# Reshaping a nanobody interface with KhpA

The target was the RNA-binding protein KhpA, or a domain of it: MNLIQRDLSTVGFVEGSGMKDLIEIIAKALVDHPEEVNIREVEGEKTTVLELRVAKDDLGKVIGKQGKTARAMRTILNANATKLKKRAVLEIIE

The starting nanobody was: QVQLVESGGGLVQAGGSLRLSCAASGSISSINIMGWYRQAPGKQREVVATSFIDGATTYADSVKGRFTISRDNDKNTVDLQMNNLKPEDTADYYCRAIVIRSSGRIYDYWGQGTQVTVSS

Modelled complex:
């Protein structure tokens, strides 16, 4: 390895990023149709529900074998929510 | 900042194998999502395989069972083992790294790519 290539995208910071933006970037990274990723945020008093919709053919990619991918997304979400002193629930909508 | 360098591309006959490597300038154990994408001429870039920091992996349907993504901590790389290659696997292959901080800040890095050509 002779040369570290220059990073092509370091300027796309997500300002004021919430839990919605977090799930959005993850989902778009997993699916074949990122343009069909849609997240609805429903705020409760102490709990935020994030409803994730993807293209029908991409549903398996966000759930993963035995739900392992969905679990990984929930782990990342929960770590972020804890820093914000909130509870968050990810619902993947079919 | 994370810098990504792909290697391992080349020309291979159908049915053959290649192993792509993506070297990262920082420890891959701190990168939440690493993945491989590909773009064939005239086509949109598509996801091939993704590796989460806690071990979950996903694969495009067209490569499932033939390709394996793995993290190699000794070499500090994310590798894509490609077996039973087909002409339709011909593309530029790109490494991607997504770092998600607990603050919610997201950093999205791409390598410059390595070419894979599968001849019939």
């Amino acid at each position: 390895m002779n040369l570290i290539q220059r990073d092509l995208s370091t300027v796309g910071f997500v300002e004021g990023s919430g839990m919605k933006d977090l799930i959005e970037i993850i989902a778009k990274a997993l699916v074949d149709h990122p343009e069909e990723v849609n997240i609805r945020e429903v705020e409760g008093e102490k709990t935020t529900v994030l409803e994730l919709r993807v293209a029908k053919d991409d549903l398996g990619k966000v759930i993963g074998k035995q739900g392992k991918t969905a679990r990984a997304m929930r782990t990342i979400l929960n770590a972020n929510a804890t820093k914000l002193k909130k509870r968050a629930v990810l619902e993947i909508i079919e | 900042q994370v810098q990504l360098v792909e290697s391992g591309g080349g020309l291979v006959q159908a049915g053959g194998s290649l192993r792509l490597s993506c070297a990262a300038s920082g420890s891959i154990s701190s990168i939440n999502i690493m993945g491989w994408y590909r773009q064939a001429p005239g086509k949109q870039r598509e996801v091939v395989a993704t590796s989460f920091i806690d071990g979950a992996t996903t694969y495009a349907d067209s490569v499932k069972g033939r390709f394996t993504i793995s993290r190699d901590n000794d070499k500090n790389t994310v590798d894509l083992q490609m077996n039973n290659l087909k002409p339709e696997d011909t593309a530029d292959y790109y490494c991607r790294a997504i770092v998600i901080r607990s603050s919610g800040r997201i950093y999205d890095y791409w390598g410059q790519g390595t070419q894979v050509t599968v001849s019939s």

The site was a largely helical face of KhpA, with a hydrophobic patch formed by Leu22, Ile25, Ile26, Ala29, Leu30, Ala72, Met73 and Ile76. It was flanked by the target's polar Lys61, Lys68 and Thr69 and by its N-terminal segment around Phe13. Numbering is sequential along each chain and follows no antibody scheme. All structures and outcomes were computed, with no experiment behind them.

## The helical face and its rim

When F52A/D54T/Y109Q was modeled, the complex was severely destabilized relative to the starting design, our initial reference. In CDR2, Phe52 had nestled among the target's Ile26, Leu30, Thr69, Ala72, Met73 and Ile76, with Asp54 against target Ala72, while Tyr109 in CDR3 had no stable partner. The mutant could not be placed reliably. Losing the ring was the likeliest cause, although the swaps were not separated.

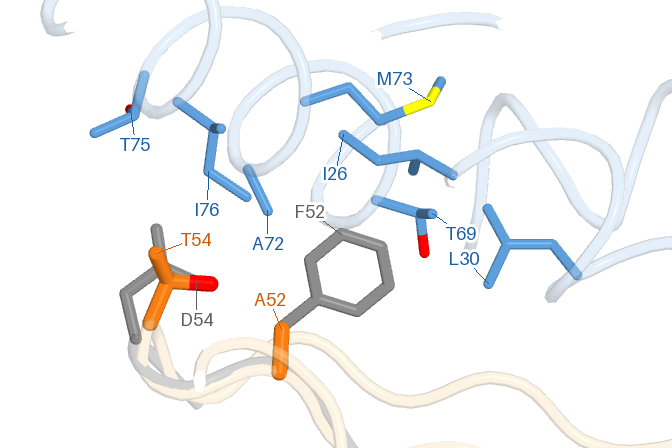
F52A and D54T overlaid on the reference pose near target Ile26, Leu30 and Ala72, with old side chains gray, new ones orange and target residues blue. Only one of the repeated predictions is pictured each time, with dashes for its possible hydrogen bonds; only those that persist from model to model count as bonds in the text.

The N32D mutant came out level in predicted affinity and was not kept. Neither side chain at this CDR1 position engaged KhpA consistently, and binder Asp54 let go of target Ala72 at no apparent cost.

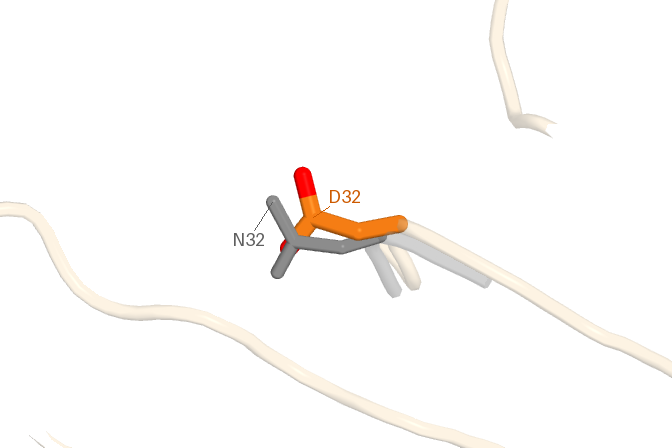
N32D, with no target residue near enough to draw.

With I33S/D108Y, predicted engagement faded sharply, leaving no trustworthy pose. Ile33 in CDR1 had rested on target Ile26, while Asp108 in CDR3 only grazed target Thr10 and Ile25. Either the lost hydrophobic contact or the bulky new tyrosine could have been responsible.

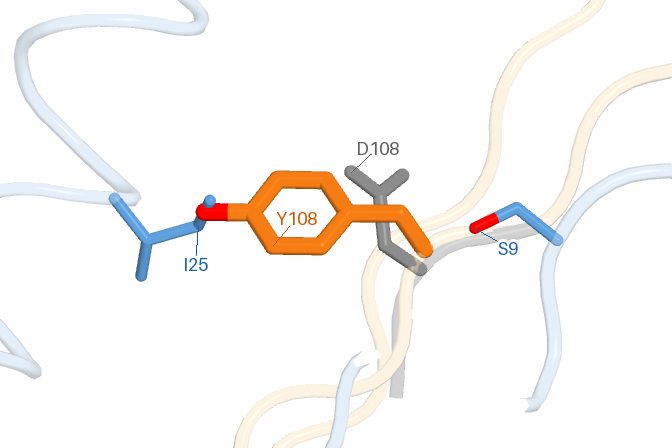
D108Y overlaid on the reference pose beside target Ser9 and Ile25.

Modeling N32D/T58N/R105S stabilized the complex, and this mutant became the reference. In CDR2, Thr58 had simply leaned on target Thr69. Asn58 kept that contact and added hydrogen bonds to Thr69 and the backbone of target Lys61, as suits an amide that can both donate and accept. Binder Ser105 lay against target Phe13 as the arginine had, Asp32 stayed out of contact, and Asp54 again left target Ala72. The new bonds were a plausible source of the gain, though T58N was never tried alone.

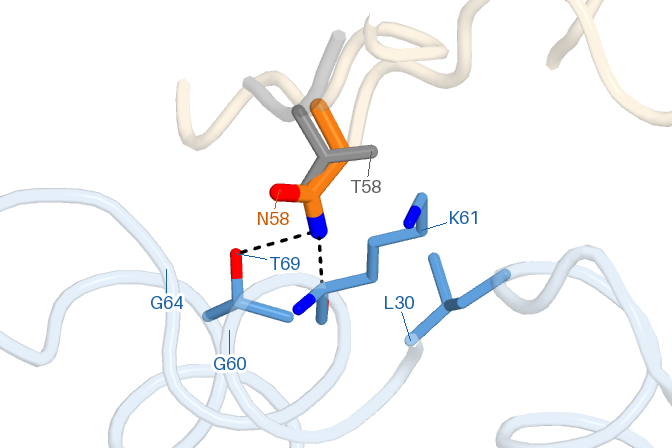
T58N with target Leu30, Lys61 and Thr69.

## The N-terminal strand and the surface under CDR2

T57I/Y107R/D108Y brought a large loss in predicted affinity and no dependable pose. In the reference, binder Tyr107 lay over target Gly12 and Phe13, while Asp108 shared a main-chain hydrogen bond with that glycine and touched target Ile25. Binder Thr57 only brushed target Thr69, so I suspected that the two CDR3 swaps had upset the pairing along the strand.

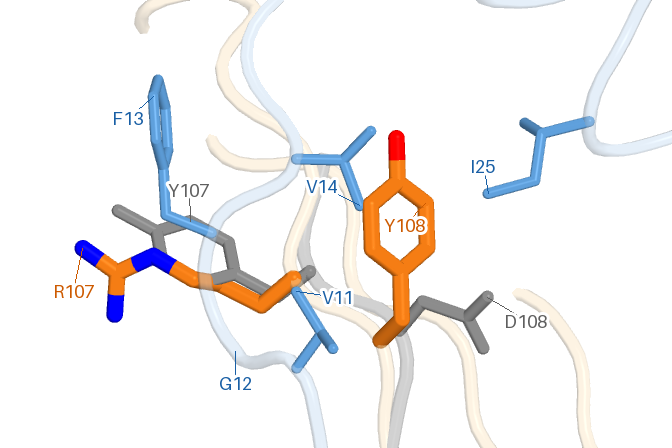
Y107R and D108Y overlaid on the reference pose near target Gly12, Phe13 and Ile25.

The T50I mutant's expected engagement held steady, and the reference stayed. Either CDR2 side chain met target Leu30. Elsewhere, binder Ile33 reached target Ile76 and Ile106 reached target Asp21, but Val47 left target Val31 and Asp61 lost its salt bridge to target Lys61, perhaps an even trade.

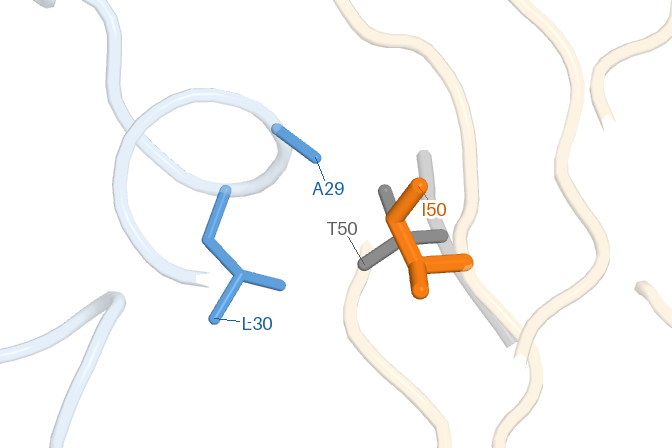
T50I beside target Ala29 and Leu30.

When D108K was modeled alone, the complex was badly destabilized. No reliable pose remained to show what became of the aspartate's contacts with target Gly12 and Ile25. A main-chain bond needs no particular side chain, so lysine's length or opposite charge may have disturbed how the loop sat.

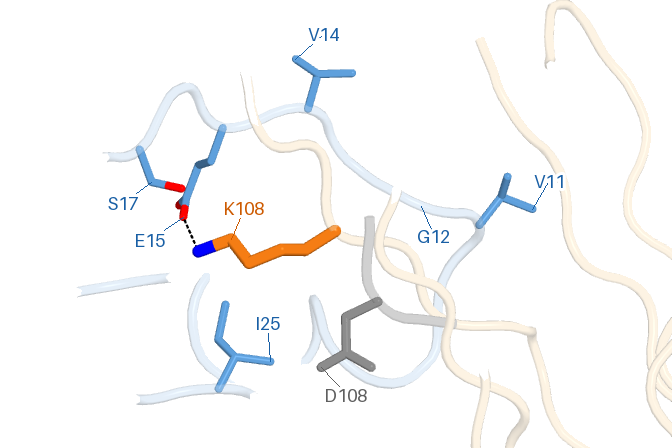
D108K near target Gly12, Val14, Glu15 and Ile25.

A56V gave a gain in predicted affinity and was carried forward. Ala56 in CDR2 had reached only target Lys68, whereas valine also covered the neighboring Thr69 and Ala72. Its extra methyl groups probably filled spare room against the helix. Binder Ile106 also picked up target Asp21.

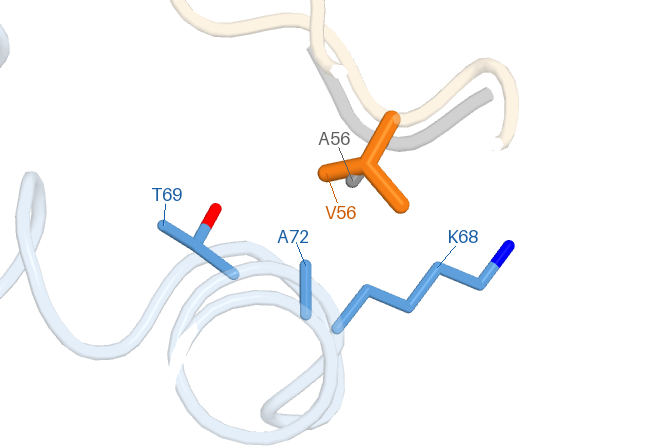
A56V against target Lys68, Thr69 and Ala72.

## Around the hydrophobic patch

Predicted engagement fell steeply for F52L/V56I/R96S, which found no convincing orientation. The mutant removed the central aromatic ring, enlarged the valine lying against the helix, and shortened CDR3's Arg96, which had rested on target Ala29. Any of these could have loosened the fit.

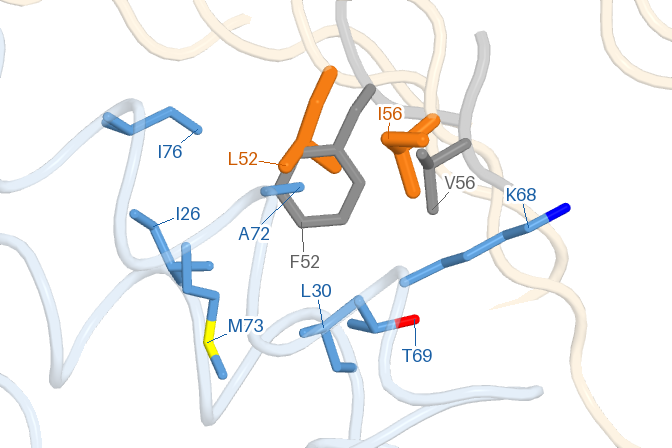
F52L and V56I among target Ile26, Leu30, Lys68 and Ala72.

Modeling I106M/Y109N left the complex about as stable as before, and neither swap was kept. Methionine preserved binder Ile106's main-chain bond to target Val14 and its contacts with target Asp21, Leu22 and Ile25, suggesting that another sizable hydrophobe could serve. Binder position 109 lost target Val11, while Ile98 and Ile100 gained target Ile25 and Ile26, respectively.

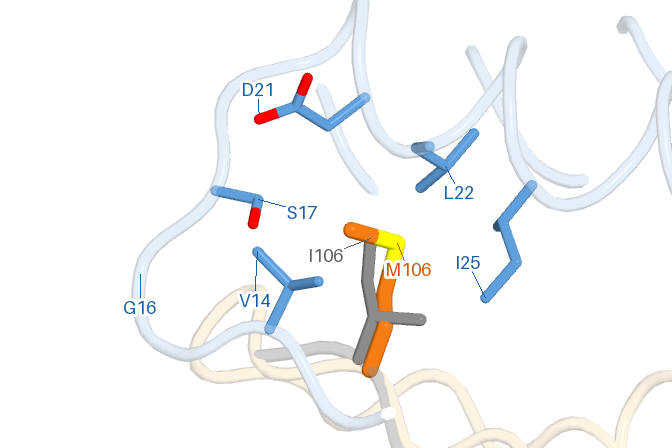
I106M with target Val14, Asp21, Leu22 and Ile25.

The V56L/I98D mutant suffered a large loss in predicted affinity and could not be placed with confidence. Ile98 in CDR3 had only skimmed target Ile25 and Ala29, but a carboxylate would probably be costly to bury beside them. Leucine might also have crowded the helix where binder Val56 had fitted.

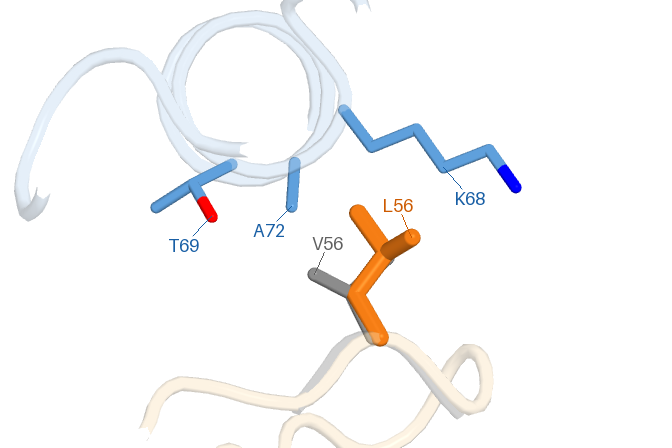
V56L overlaid on the reference pose by target Lys68, Thr69 and Ala72.

With S30R/I33L, predicted engagement strengthened, and both CDR1 swaps entered the reference. Position 30 had no lasting target contact before or after. Leu33 traded isoleucine's packing on target Ile26 for a glancing approach to target Ala29 and Leu30. These contacts did not explain the gain.

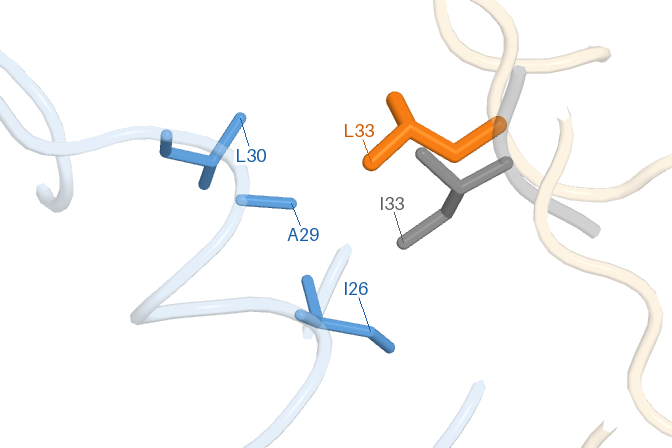
I33L near target Ile26, Ala29 and Leu30.

When Y59G/I98R/Y109K was modeled, the complex was strongly destabilized and its pose became uncertain. Binder Tyr59 and Tyr109 had made only marginal contact with target Lys61 and Thr10, respectively, whereas Ile98 sat against target Ile25. A charge at 98 was again suspect, though glycine at 59 could also have loosened the backbone.

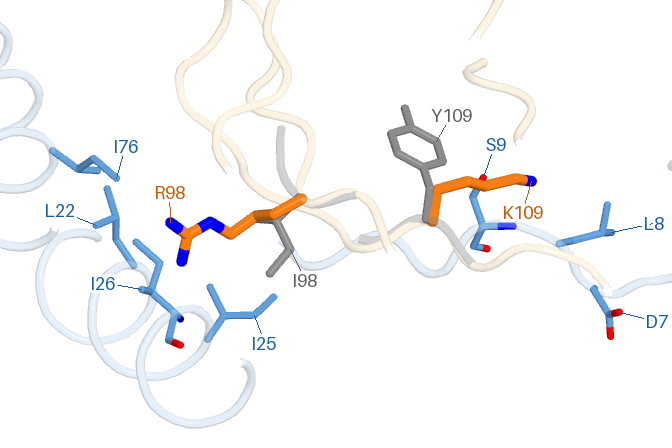
I98R and Y109K overlaid on the reference pose near target Leu8, Leu22, Ile25 and Ile26.

F52L alone produced a loss in predicted affinity. Of the target pocket that phenylalanine had filled, leucine retained only Ala72. The nanobody shifted, bringing its Leu33 onto target Ile26 and Ala29 and its Ile98 onto target Ile26, without making up the difference. The pocket seemed to need the ring's breadth as well as its hydrophobicity.

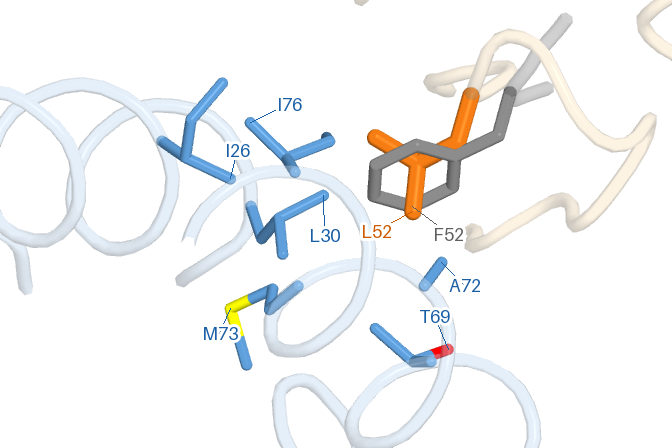
F52L among target Ile26, Leu30, Thr69, Ala72, Met73 and Ile76.

## The CDR3 edge

The D108Q/Y109Q mutant's expected engagement dropped markedly. The pose moved, with binder Gln108 meeting target Val14 where aspartate had met Ile25, and Gln109 giving up tyrosine's faint contact with target Thr10. Since position 109 had earlier tolerated asparagine alongside I106M, the swap at 108 looked the likelier cause.

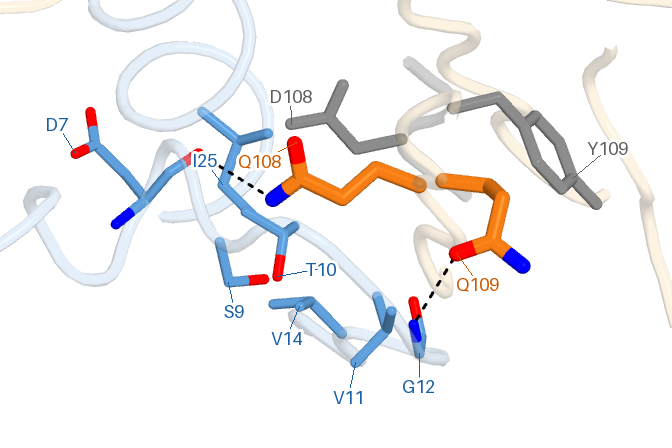
D108Q and Y109Q near target Thr10, Val14 and Ile25.

Modeling D108L greatly destabilized the complex. Leucine touched target Val14 and Ile25, and in the shifted pose binder Ile106 gained a main-chain bond to target Gly16 while Tyr107 gained target Phe13. Across the interface, however, binder Asn58 lost its bond to the backbone of target Lys61. Aspartate may have helped set the overall orientation, though its own contacts did not reveal how.

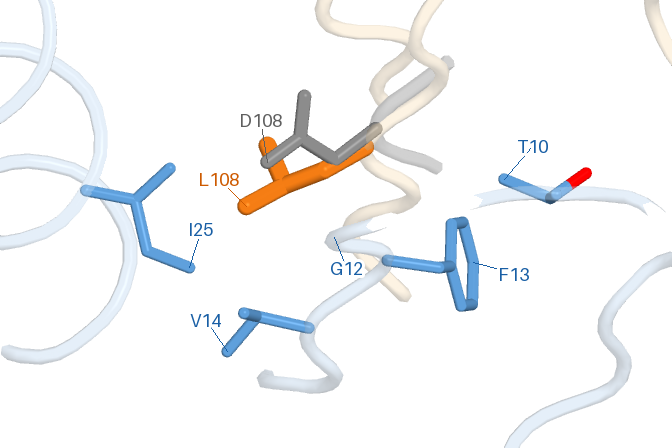
D108L beside target Phe13, Val14 and Ile25.

S105R, restoring the original arginine, gave parity in predicted affinity and was not adopted. Serine had been just within reach of target Phe13, whereas arginine formed a salt bridge with target Glu15. Such a pair may barely repay the cost of shedding water and ordering a long side chain.

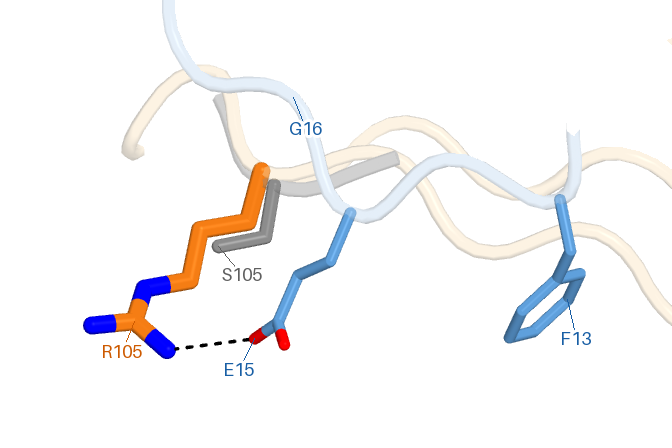
S105R with target Phe13, Glu15 and Gly16.

## The whole interface

The best design carried S30R/N32D/I33L/A56V/T58N/R105S, and its confidently modeled interface was predicted to be far better than the starting one: QVQLVESGGGLVQAGGSLRLSCAASGSISRIDLMGWYRQAPGKQREVVATSFIDGVTNYADSVKGRFTISRDNDKNTVDLQMNNLKPEDTADYYCRAIVIRSSGSIYDYWGQGTQVTVSS

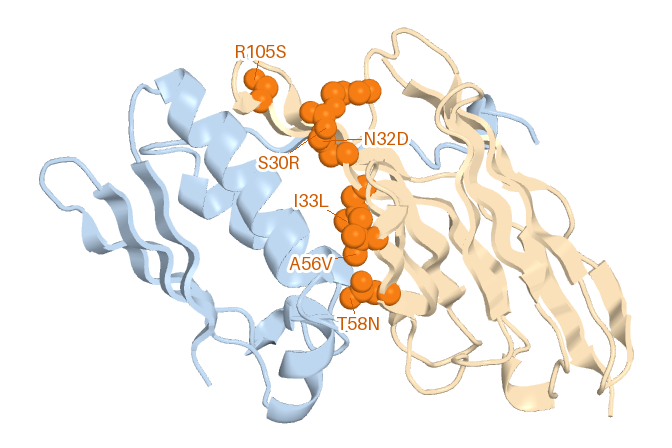
The final complex, with KhpA pale blue, the nanobody pale orange and side chains that differ from the start as orange spheres.

The predictions favored a binder with a broad aromatic side chain, Phe52, in the helical pocket, supported by a compact hydrophobe, Val56. At the polar rim they appeared to favor an amide, Asn58, bonded to target Lys61 and Thr69, since separate changes at 32 and 105 made little difference. Binder Tyr37 hydrogen-bonded to the backbone of target Ala29, while hydrophobic residues at binder positions 98, 100 and 106 covered target Leu22 and Ile25. Arg30 and Leu33 in CDR1 were favored as a pair, for unclear reasons.

The models tolerated the changes tried at binder positions 32, 50, 105 and 106. They argued against shrinking Phe52, against replacing Asp108, where every substitute tried fared far worse alone or in combination, and, less certainly, against putting a charge at 98.